Nanobody variants against a DUF3077 domain-containing protein from Pseudomonas

Target, the DUF3077 domain-containing protein: MSLPKPCQQLSRDLREAAALLKWASIDLLRIAETLLTQGDETGANEIMTMALNYHDMEVKLLSYSDEVGDGKISRAEKQ
Starting nanobody, numbered like the target straight along the chain: EVQLVESGGGLVQAGGSLRLSCAASGFSFSDSVSYWYRQAPGKEREWVAAIALQGLTGYADSVKGRFTISRDNSKNTVYLQMNSLKPEDTAVYYCNVYDLSDRDNVGTYWGQGTQVTVSS

The predicted pose of the binder on its target:
Amino acid sequence: MSLPKPCQQLSRDLREAAALLKWASIDLLRIAETLLTQGDETGANEIMTMALNYHDMEVKLLSYSDEVGDGKISRAEKQ
Amino acid sequence: EVQLVESGGGLVQAGGSLRLSCAASGFSFSDSVSYWYRQAPGKEREWVAAIALQGLTGYADSVKGRFTISRDNSKNTVYLQMNSLKPEDTAVYYCNVYDLSDRDNVGTYWGQGTQVTVSS
């Protein structure tokens, strides 16, 4: 069952944004653990918090993409 | 084949404790980042705790000081120790994992959830 083109584009955009957040969160986690091994616990914890917030947003955007695919979220077609 | 199985949920009185387990098969937690999420009725899913590759941990403010995430690589299991439980902790708890053992292919897995109910 194919979605209208605006909905297809919205679903792809949400998944692409989620993918950027996923890889950013992974990079941030690696940085946080490097800071920890250098003895910077405060910096490590700050970056860990940022990475967790990115992961949380990724999870949320993927949920929205699923709702687009299910027809629970839609976008009006362009004229 | 990858599977995550949560267990340890149940009914407990306020002030009590529970220990949740997330056992993995098909990959190793030693090269992973693990998260606990929860979802209460009528609310959005929210993260609770995380443990990174080298053991750095993080917690949501609502559970700091009460919950502890840990990992036992010999049992390939991640735990959530929940102390001083409150009725607002009532939710389905989910295990979520990034498997980073393959640099080019990040595995992303969710468990099916375990119910925790805290009565007053």

Every structure and every outcome below is computed by a structure prediction model, and none has been tested in the laboratory.

1. Problem: The starting nanobody serves as the template. What happens when a variant carries p.Gly58Pro in CDR2 and p.Asn96Asp in CDR3? Solution: A large predicted loss, so the template stays. In the template, Gly58 lightly touches target Met48 and Leu52, while Asn96 hydrogen-bonds to target His55. The model cannot place the variant reliably against the target, so there are no new contacts to compare, and the two mutations cannot be told apart.

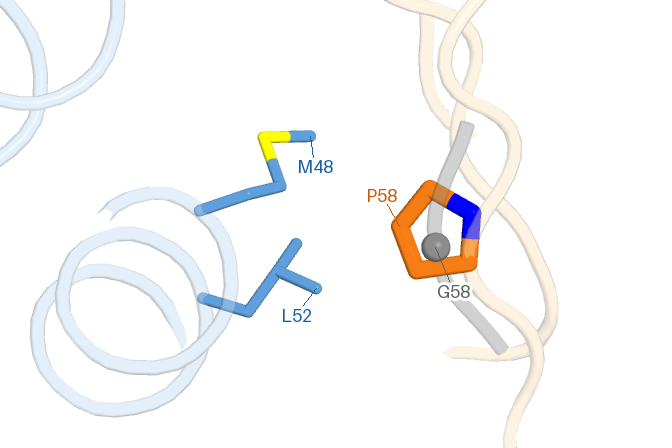
Close-up of p.Gly58Pro near target Met48 and Leu52, with the old side chain in gray, the new one in orange and the target's residues in blue. Only one of the repeated predictions is pictured each time, with dashes for its possible hydrogen bonds; a bond that most other predictions lack is treated as absent in the text.

2. Problem: Position 58 changes again, this time to a polar side chain, with p.Gly58Gln. CDR3 takes p.Tyr98Pro. How does the pair fare? Solution: This variant comes out ahead in the prediction and becomes the template. Gln58 gains hydrogen bonds to the backbone of target Asn45 and to Thr49, and it packs against Met48 and Leu52. Pro98 gives up a good deal: Tyr98 packed against Lys22, Ile26 and His55 and hydrogen-bonded to His55 and Glu58, whereas proline only grazes Ile26. The new polar contacts of Gln58 probably outweigh that loss, but the mutations are not tested separately.

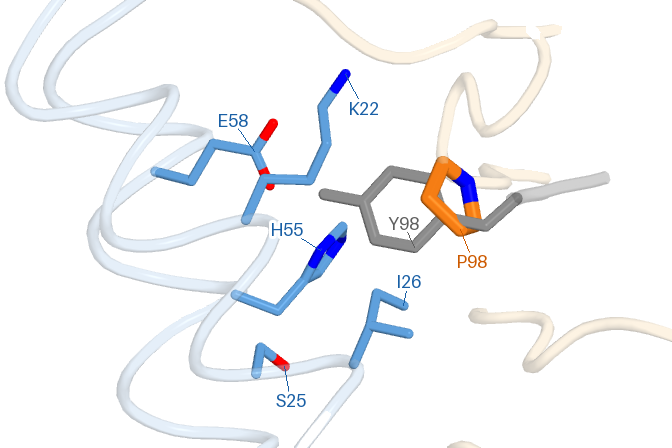
Close-up of p.Tyr98Pro, with target Lys22, Ser25, Ile26, His55 and Glu58.

3. Problem: What do p.Ala52Leu in CDR2 and p.Asp102Glu and p.Asn105Asp in CDR3 do together? Solution: They bring a predicted gain, and the variant is the new template. Ala52 only brushes target Leu29, Glu33 and Met48; Leu52 packs firmly against all three. In CDR3, Glu102 keeps a light touch on Trp23, and residue 105 trades a backbone hydrogen bond to Lys22 for slight contact. The larger nonpolar side chain at 52 likely helps, since Leu29 and Met48 are nonpolar too, though its share of the gain is not isolated.

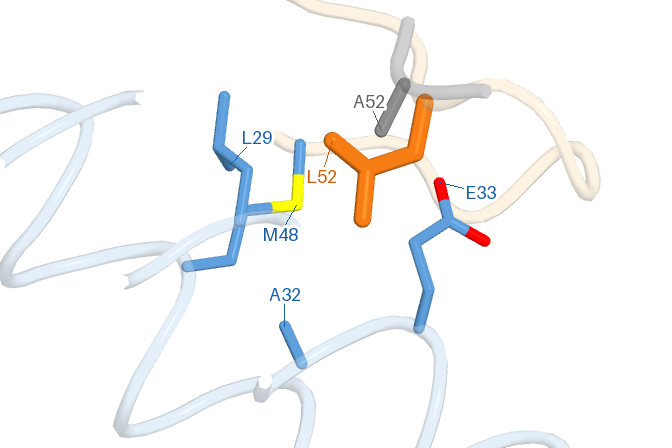
Close-up of p.Ala52Leu, with target Leu29, Ala32, Glu33 and Met48.

4. Problem: Can CDR2 take p.Leu56Phe and p.Thr57Ser while CDR3 takes p.Asp99Glu and p.Glu102Phe? Solution: The variant is predicted to weaken binding by a large margin, and the template is kept. Leu56 packs against target Ala44, Asn45 and Met48; Phe56 leaves them for Glu33 and Leu36. Gln58 next door loses its hydrogen bonds to the Asn45 backbone and Thr49. Ser57 and Phe102 hold no steady contact, and Glu99 keeps the backbone hydrogen bond to Lys22. Phenylalanine may simply be too bulky for the place leucine fills.

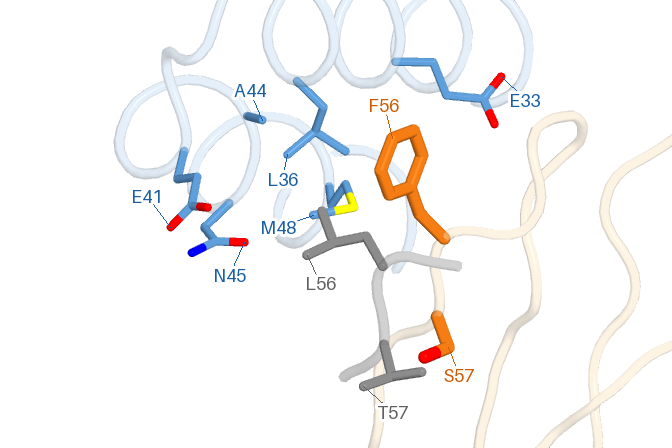
Close-up of p.Leu56Phe and p.Thr57Ser, with target Glu33, Leu36, Glu41, Ala44, Asn45 and Met48.

5. Problem: One side chain grows and another shrinks, with p.Val33Phe in CDR1 and p.Leu100Val in CDR3. Does the balance shift? Solution: Hardly at all; the prediction is about level, and the template does not change. Phe33 keeps the packing on target Leu29 and adds Glu33, while Val100 keeps Ile26 and adds Trp23. Several other small contacts appear as well, so the contact list does not explain why there is no gain.

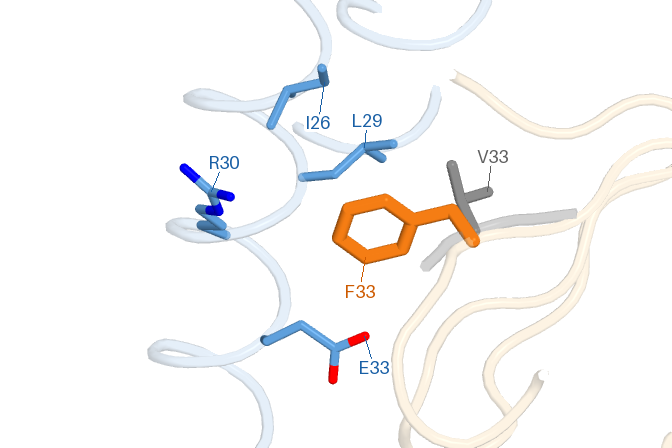
Close-up of p.Val33Phe, with target Ile26, Leu29, Arg30 and Glu33.

6. Problem: What follows from p.Val33Ile in CDR1, p.Leu52Tyr in CDR2, and p.Asp99Tyr and p.Glu102Tyr in CDR3? Solution: A large predicted loss follows, and the template stands. Ile33 packs against target Leu29 just as Val33 does. Tyr52 keeps Leu29 and Met48 but loses Glu33, and nearby Leu56 lets go of Ala44 and Asn45. Tyr99 swaps a backbone hydrogen bond to Lys22 for packing on Lys22 and Ile26. The bulk of tyrosine at 52 may disturb its neighbors, but four mutations arrive together.

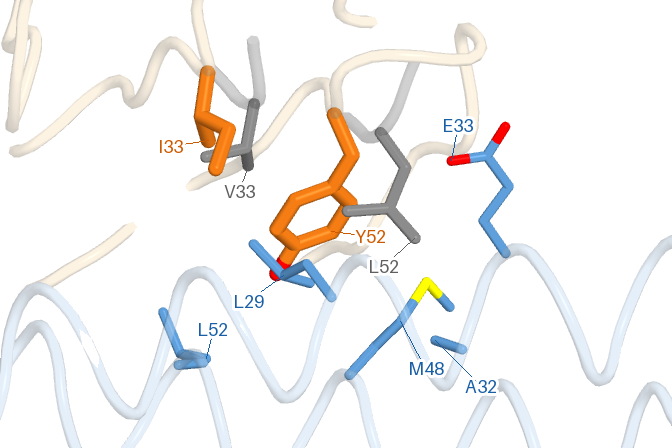
Close-up of p.Leu52Tyr and p.Val33Ile, with target Leu29, Ala32, Glu33, Met48 and Leu52.

7. Problem: CDR2 becomes more polar through p.Leu53Asp and p.Leu56Ser, and CDR3 takes p.Leu100Phe and p.Asp105Asn. What is the result? Solution: The variant falls far behind in the prediction, leaving the template in place. Leu53 packs on target Glu33 and hydrogen-bonds to it through its backbone; Asp53 sets a negative charge near that same negative residue. Ser56 loses the packing on Ala44, Asn45 and Met48. Phe100 and Asn105 each gain a contact, with Trp23 and Lys22. Repulsion between like charges is a likely part of the loss.

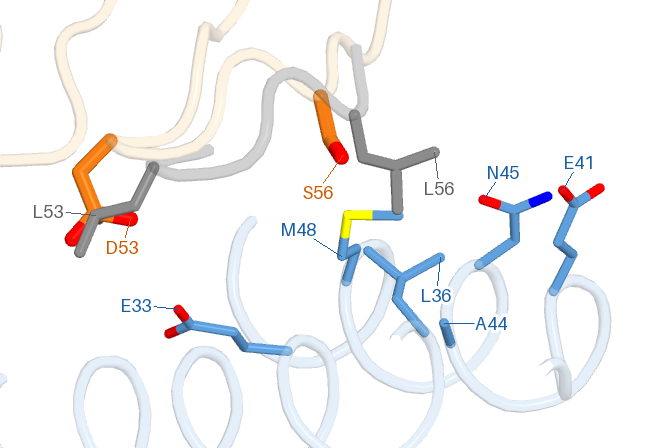
Close-up of p.Leu56Ser and p.Leu53Asp, with target Glu33, Leu36, Glu41, Ala44, Asn45 and Met48.

8. Problem: How much hangs on a single hydroxyl group? A variant carries p.Tyr35Phe in CDR1, along with p.Asp105Leu in CDR3. Solution: It is predicted to weaken binding greatly, and the template is unchanged. Yet Phe35 packs on target Leu52 and His55 as Tyr35 does, and Leu105 gains a backbone hydrogen bond to Lys22. The contacts do not account for this result, and either mutation could be responsible.

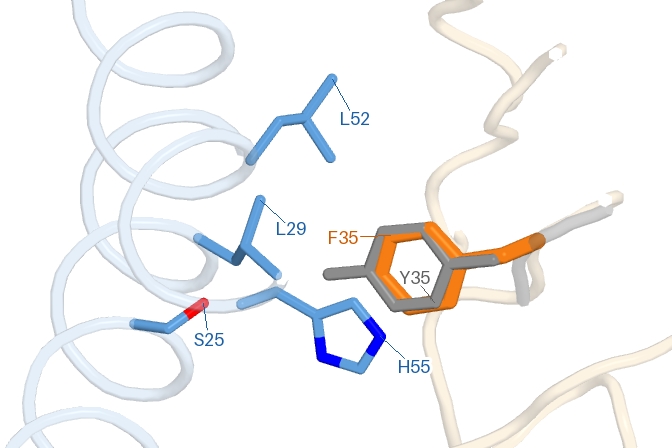
Close-up of p.Tyr35Phe, with target Ser25, Leu29, Leu52 and His55.

9. Problem: What do p.Gln54Arg and p.Leu56Ile in CDR2 do alongside p.Leu100Val in CDR3? Solution: They give a large predicted loss, so the template remains. Arg54 keeps the packing on target Glu33 and the hydrogen bond to Thr37. Ile56 holds Met48 and gains Leu36 but loses Ala44 and Asn45, and Gln58 loses its hydrogen bonds to Asn45 and Thr49. A new salt bridge from the binder's Asp104 to Lys22 does not rescue the variant. The branched shape of isoleucine perhaps fits less well than leucine.

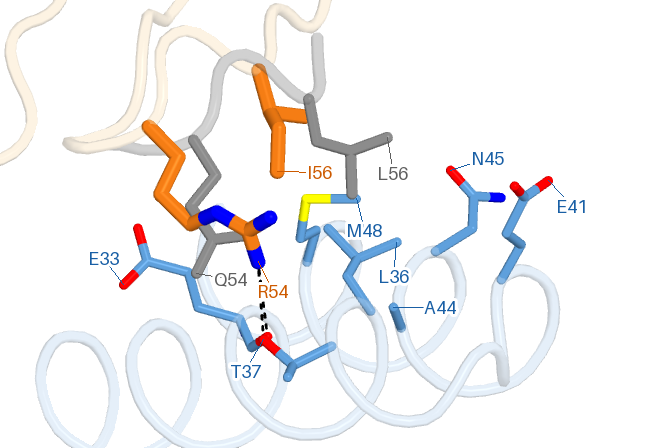
Close-up of p.Leu56Ile and p.Gln54Arg, with target Glu33, Leu36, Thr37, Glu41, Ala44, Asn45 and Met48.

10. Problem: Arginine returns at position 54 with p.Gln54Arg, now beside p.Tyr35His in CDR1. Does the company matter? Solution: The variant again comes out far behind in the prediction, and the template holds. Arg54 adds a salt bridge to target Glu33. His35 gains a hydrogen bond to His55 but no longer packs on Leu52. Losing that nonpolar contact may matter, but the contacts as a whole do not explain so large a drop.

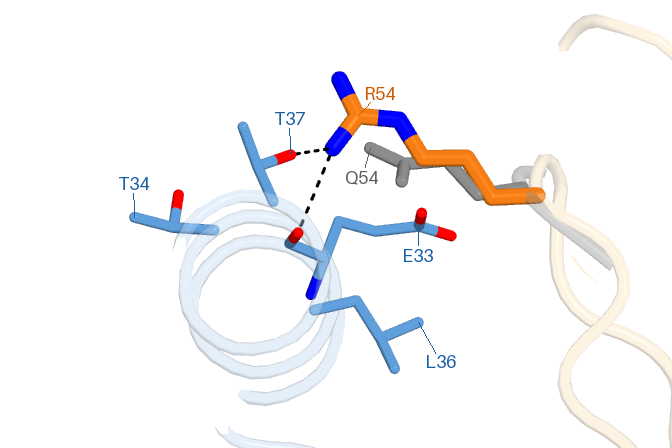
Close-up of p.Gln54Arg, with target Glu33, Thr34, Leu36 and Thr37.

11. Problem: The pair p.Val33Phe and p.Leu100Val comes back, joined by p.Phe29Leu in CDR1 and p.Pro98Tyr in CDR3. What changes? Solution: There is a predicted gain, and this variant becomes the template. Tyr98 restores the packing on target Lys22, Ile26 and His55 and the hydrogen bonds to His55 and Glu58, where Pro98 has no steady contact. Phe33 again reaches both Leu29 and Glu33, and residue 29 touches nothing steadily before or after. Since the pair alone leaves the prediction level, Tyr98 is the likeliest source of the gain, being both aromatic and polar, though p.Phe29Leu is not ruled out.

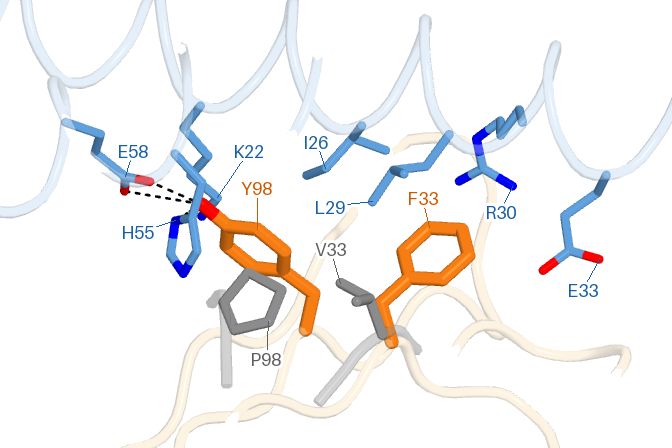
Close-up of p.Pro98Tyr and p.Val33Phe, with target Lys22, Ile26, Leu29, Arg30, Glu33, His55 and Glu58.

12. Problem: Polar groups disappear through p.Tyr35Ile in CDR1, p.Tyr98Phe and p.Thr108Val in CDR3, while CDR2 takes p.Leu56Ile. Does the interface hold? Solution: The prediction shows a large loss, and the template stays. Phe98 loses the hydrogen bonds to target His55 and Glu58, Val108 loses the one to Lys22, Ile35 no longer packs on His55, and Ile56 drops Glu41, Ala44, Asn45 and Met48. The whole binder also shifts on the target, so no single mutation can be blamed; the lost polarity is one plausible factor.

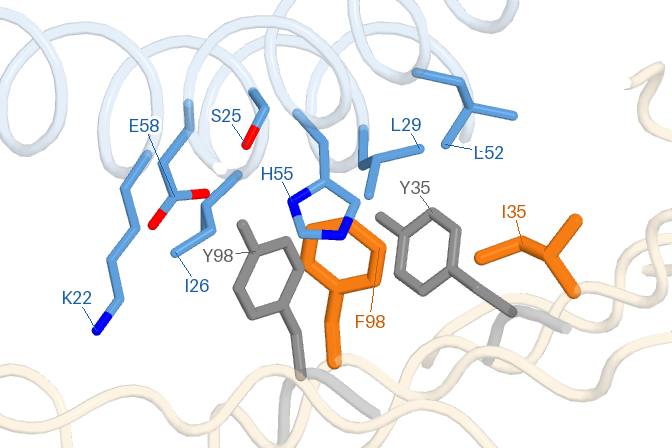
Close-up of p.Tyr98Phe and p.Tyr35Ile, with target Lys22, Ser25, Ile26, Leu29, Leu52, His55 and Glu58.

13. Problem: Is a polar side chain acceptable at position 52? The variant has p.Leu52Gln in CDR2 and p.Thr108Ser in CDR3. Solution: It is predicted to bind far more weakly, and the template is retained. Leu52 packs on target Leu29, Glu33 and Met48; Gln52 only skims Leu29 and Met48. Ser108 loses the hydrogen bond that Thr108 makes to Lys22. Polar glutamine probably suits the nonpolar neighbors of position 52 poorly, but the second mutation may contribute.

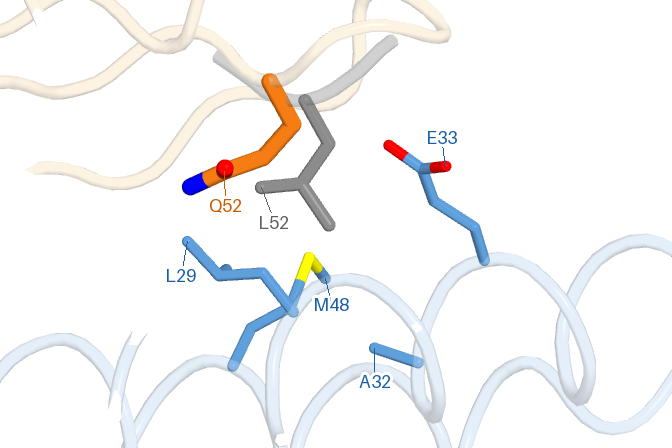
Close-up of p.Leu52Gln, with target Leu29, Ala32, Glu33 and Met48.

14. Problem: What if two neighboring leucines in CDR2 shrink, with p.Leu52Ala and p.Leu53Ser? Solution: A large predicted loss results, and the template does not move. Ala52 retains only faint contact with target Glu33 and Met48. Ser53 keeps the backbone hydrogen bond to Glu33 and adds another, but gives up leucine's packing. The lost nonpolar bulk is a reasonable explanation, shared between two positions.

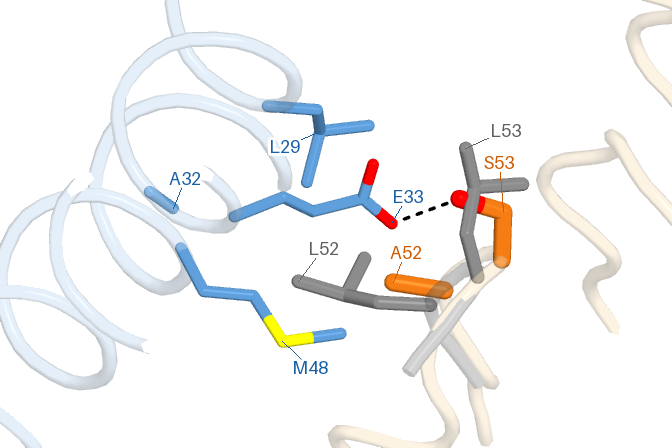
Close-up of p.Leu52Ala and p.Leu53Ser, with target Leu29, Ala32, Glu33 and Met48.

15. Problem: How does the template respond to p.Phe33Gly in CDR1 and p.Val100Gln, p.Glu102Trp and p.Arg103Glu in CDR3? Solution: It comes out far behind in the prediction, and the template is kept. Phe33 packs on target Leu29 and Glu33, while the three CDR3 residues make only slight contact, all with Arg30. The variant has no dependable modelled position on the target, so its contacts cannot be read. Glycine does remove the whole aromatic side chain at 33, a possible cause among four.

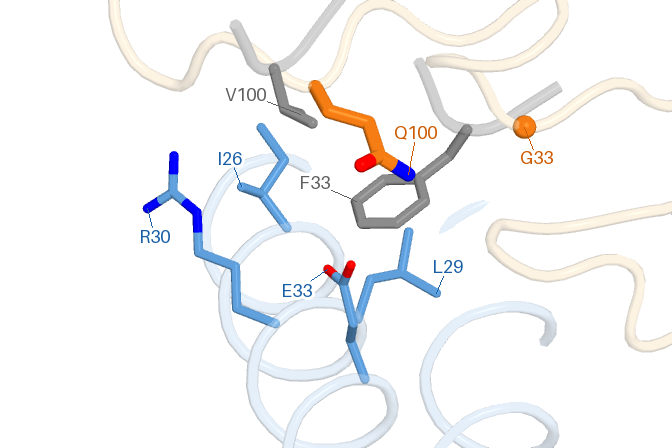
Close-up of p.Phe33Gly and p.Val100Gln, with target Ile26, Leu29, Arg30 and Glu33.

16. Problem: Three milder-looking mutations come together: p.Phe33Leu in CDR1, p.Ile51Leu in CDR2 and p.Asn96Glu in CDR3. Are they tolerated? Solution: They are not, according to the prediction, which shows a large loss; the template stays. Leu33 keeps target Leu29 but loses Glu33. Glu96 still hydrogen-bonds to His55, and Leu51 loses a faint touch on Met48. Leu53 and Gln54 also lose backbone hydrogen bonds to Glu33. The smaller side chain at 33 may play a part, but the cause is not isolated.

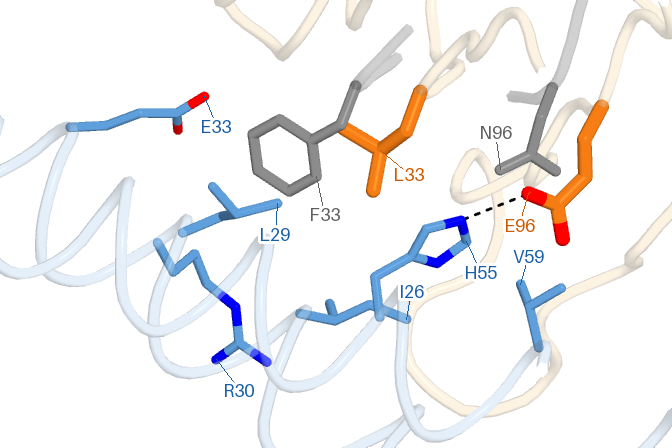
Close-up of p.Phe33Leu and p.Asn96Glu, with target Ile26, Leu29, Arg30, Glu33, His55 and Val59.

The best design is therefore the template set by variant 11, a large predicted gain over the starting nanobody. It differs from the start by p.Phe29Leu, p.Val33Phe, p.Ala52Leu, p.Gly58Gln, p.Leu100Val, p.Asp102Glu and p.Asn105Asp, and it has the original Tyr98.
Best design: EVQLVESGGGLVQAGGSLRLSCAASGFSLSDSFSYWYRQAPGKEREWVAAILLQGLTQYADSVKGRFTISRDNSKNTVYLQMNSLKPEDTAVYYCNVYDVSERDDVGTYWGQGTQVTVSS

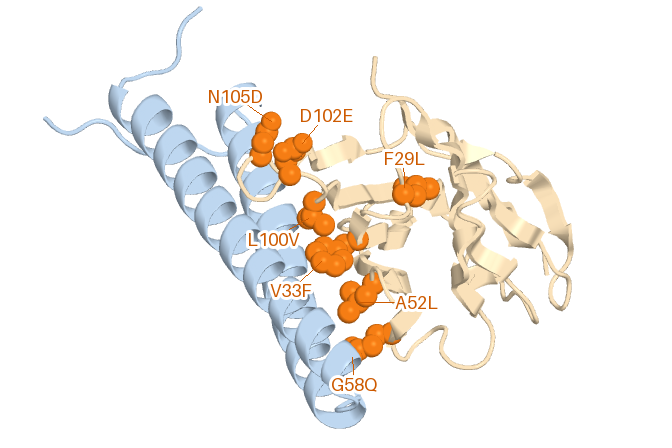
The whole final complex, with the target in pale blue, the binder in pale orange, and the side chains that differ from the start as orange spheres.

What does this target want from a binder? The predictions favor leucine at binder positions 52 and 56, where it packs among target Leu29, Glu33 and Met48, and among Leu36, Glu41, Ala44, Asn45 and Met48. Every replacement tried for either leucine falls far behind, though always in company. Position 58 favors glutamine, which can pack and hydrogen-bond near Asn45 and Thr49. Position 98 favors tyrosine, facing Lys22, Ile26, His55 and Glu58; this has the clearest support, though proline there did not prevent an earlier gain. Tyrosine at 35 and asparagine at 96 are best left alone, as is threonine at 108, since each replacement sits in a much weaker predicted variant. Phenylalanine at 33 is at least tolerated. The things to avoid are an acidic side chain at 53, close to Glu33, and arginine at 54, which fails twice in company even when it forms a salt bridge. New contacts alone do not guarantee a better prediction, and mutations tested together still need to be tested apart.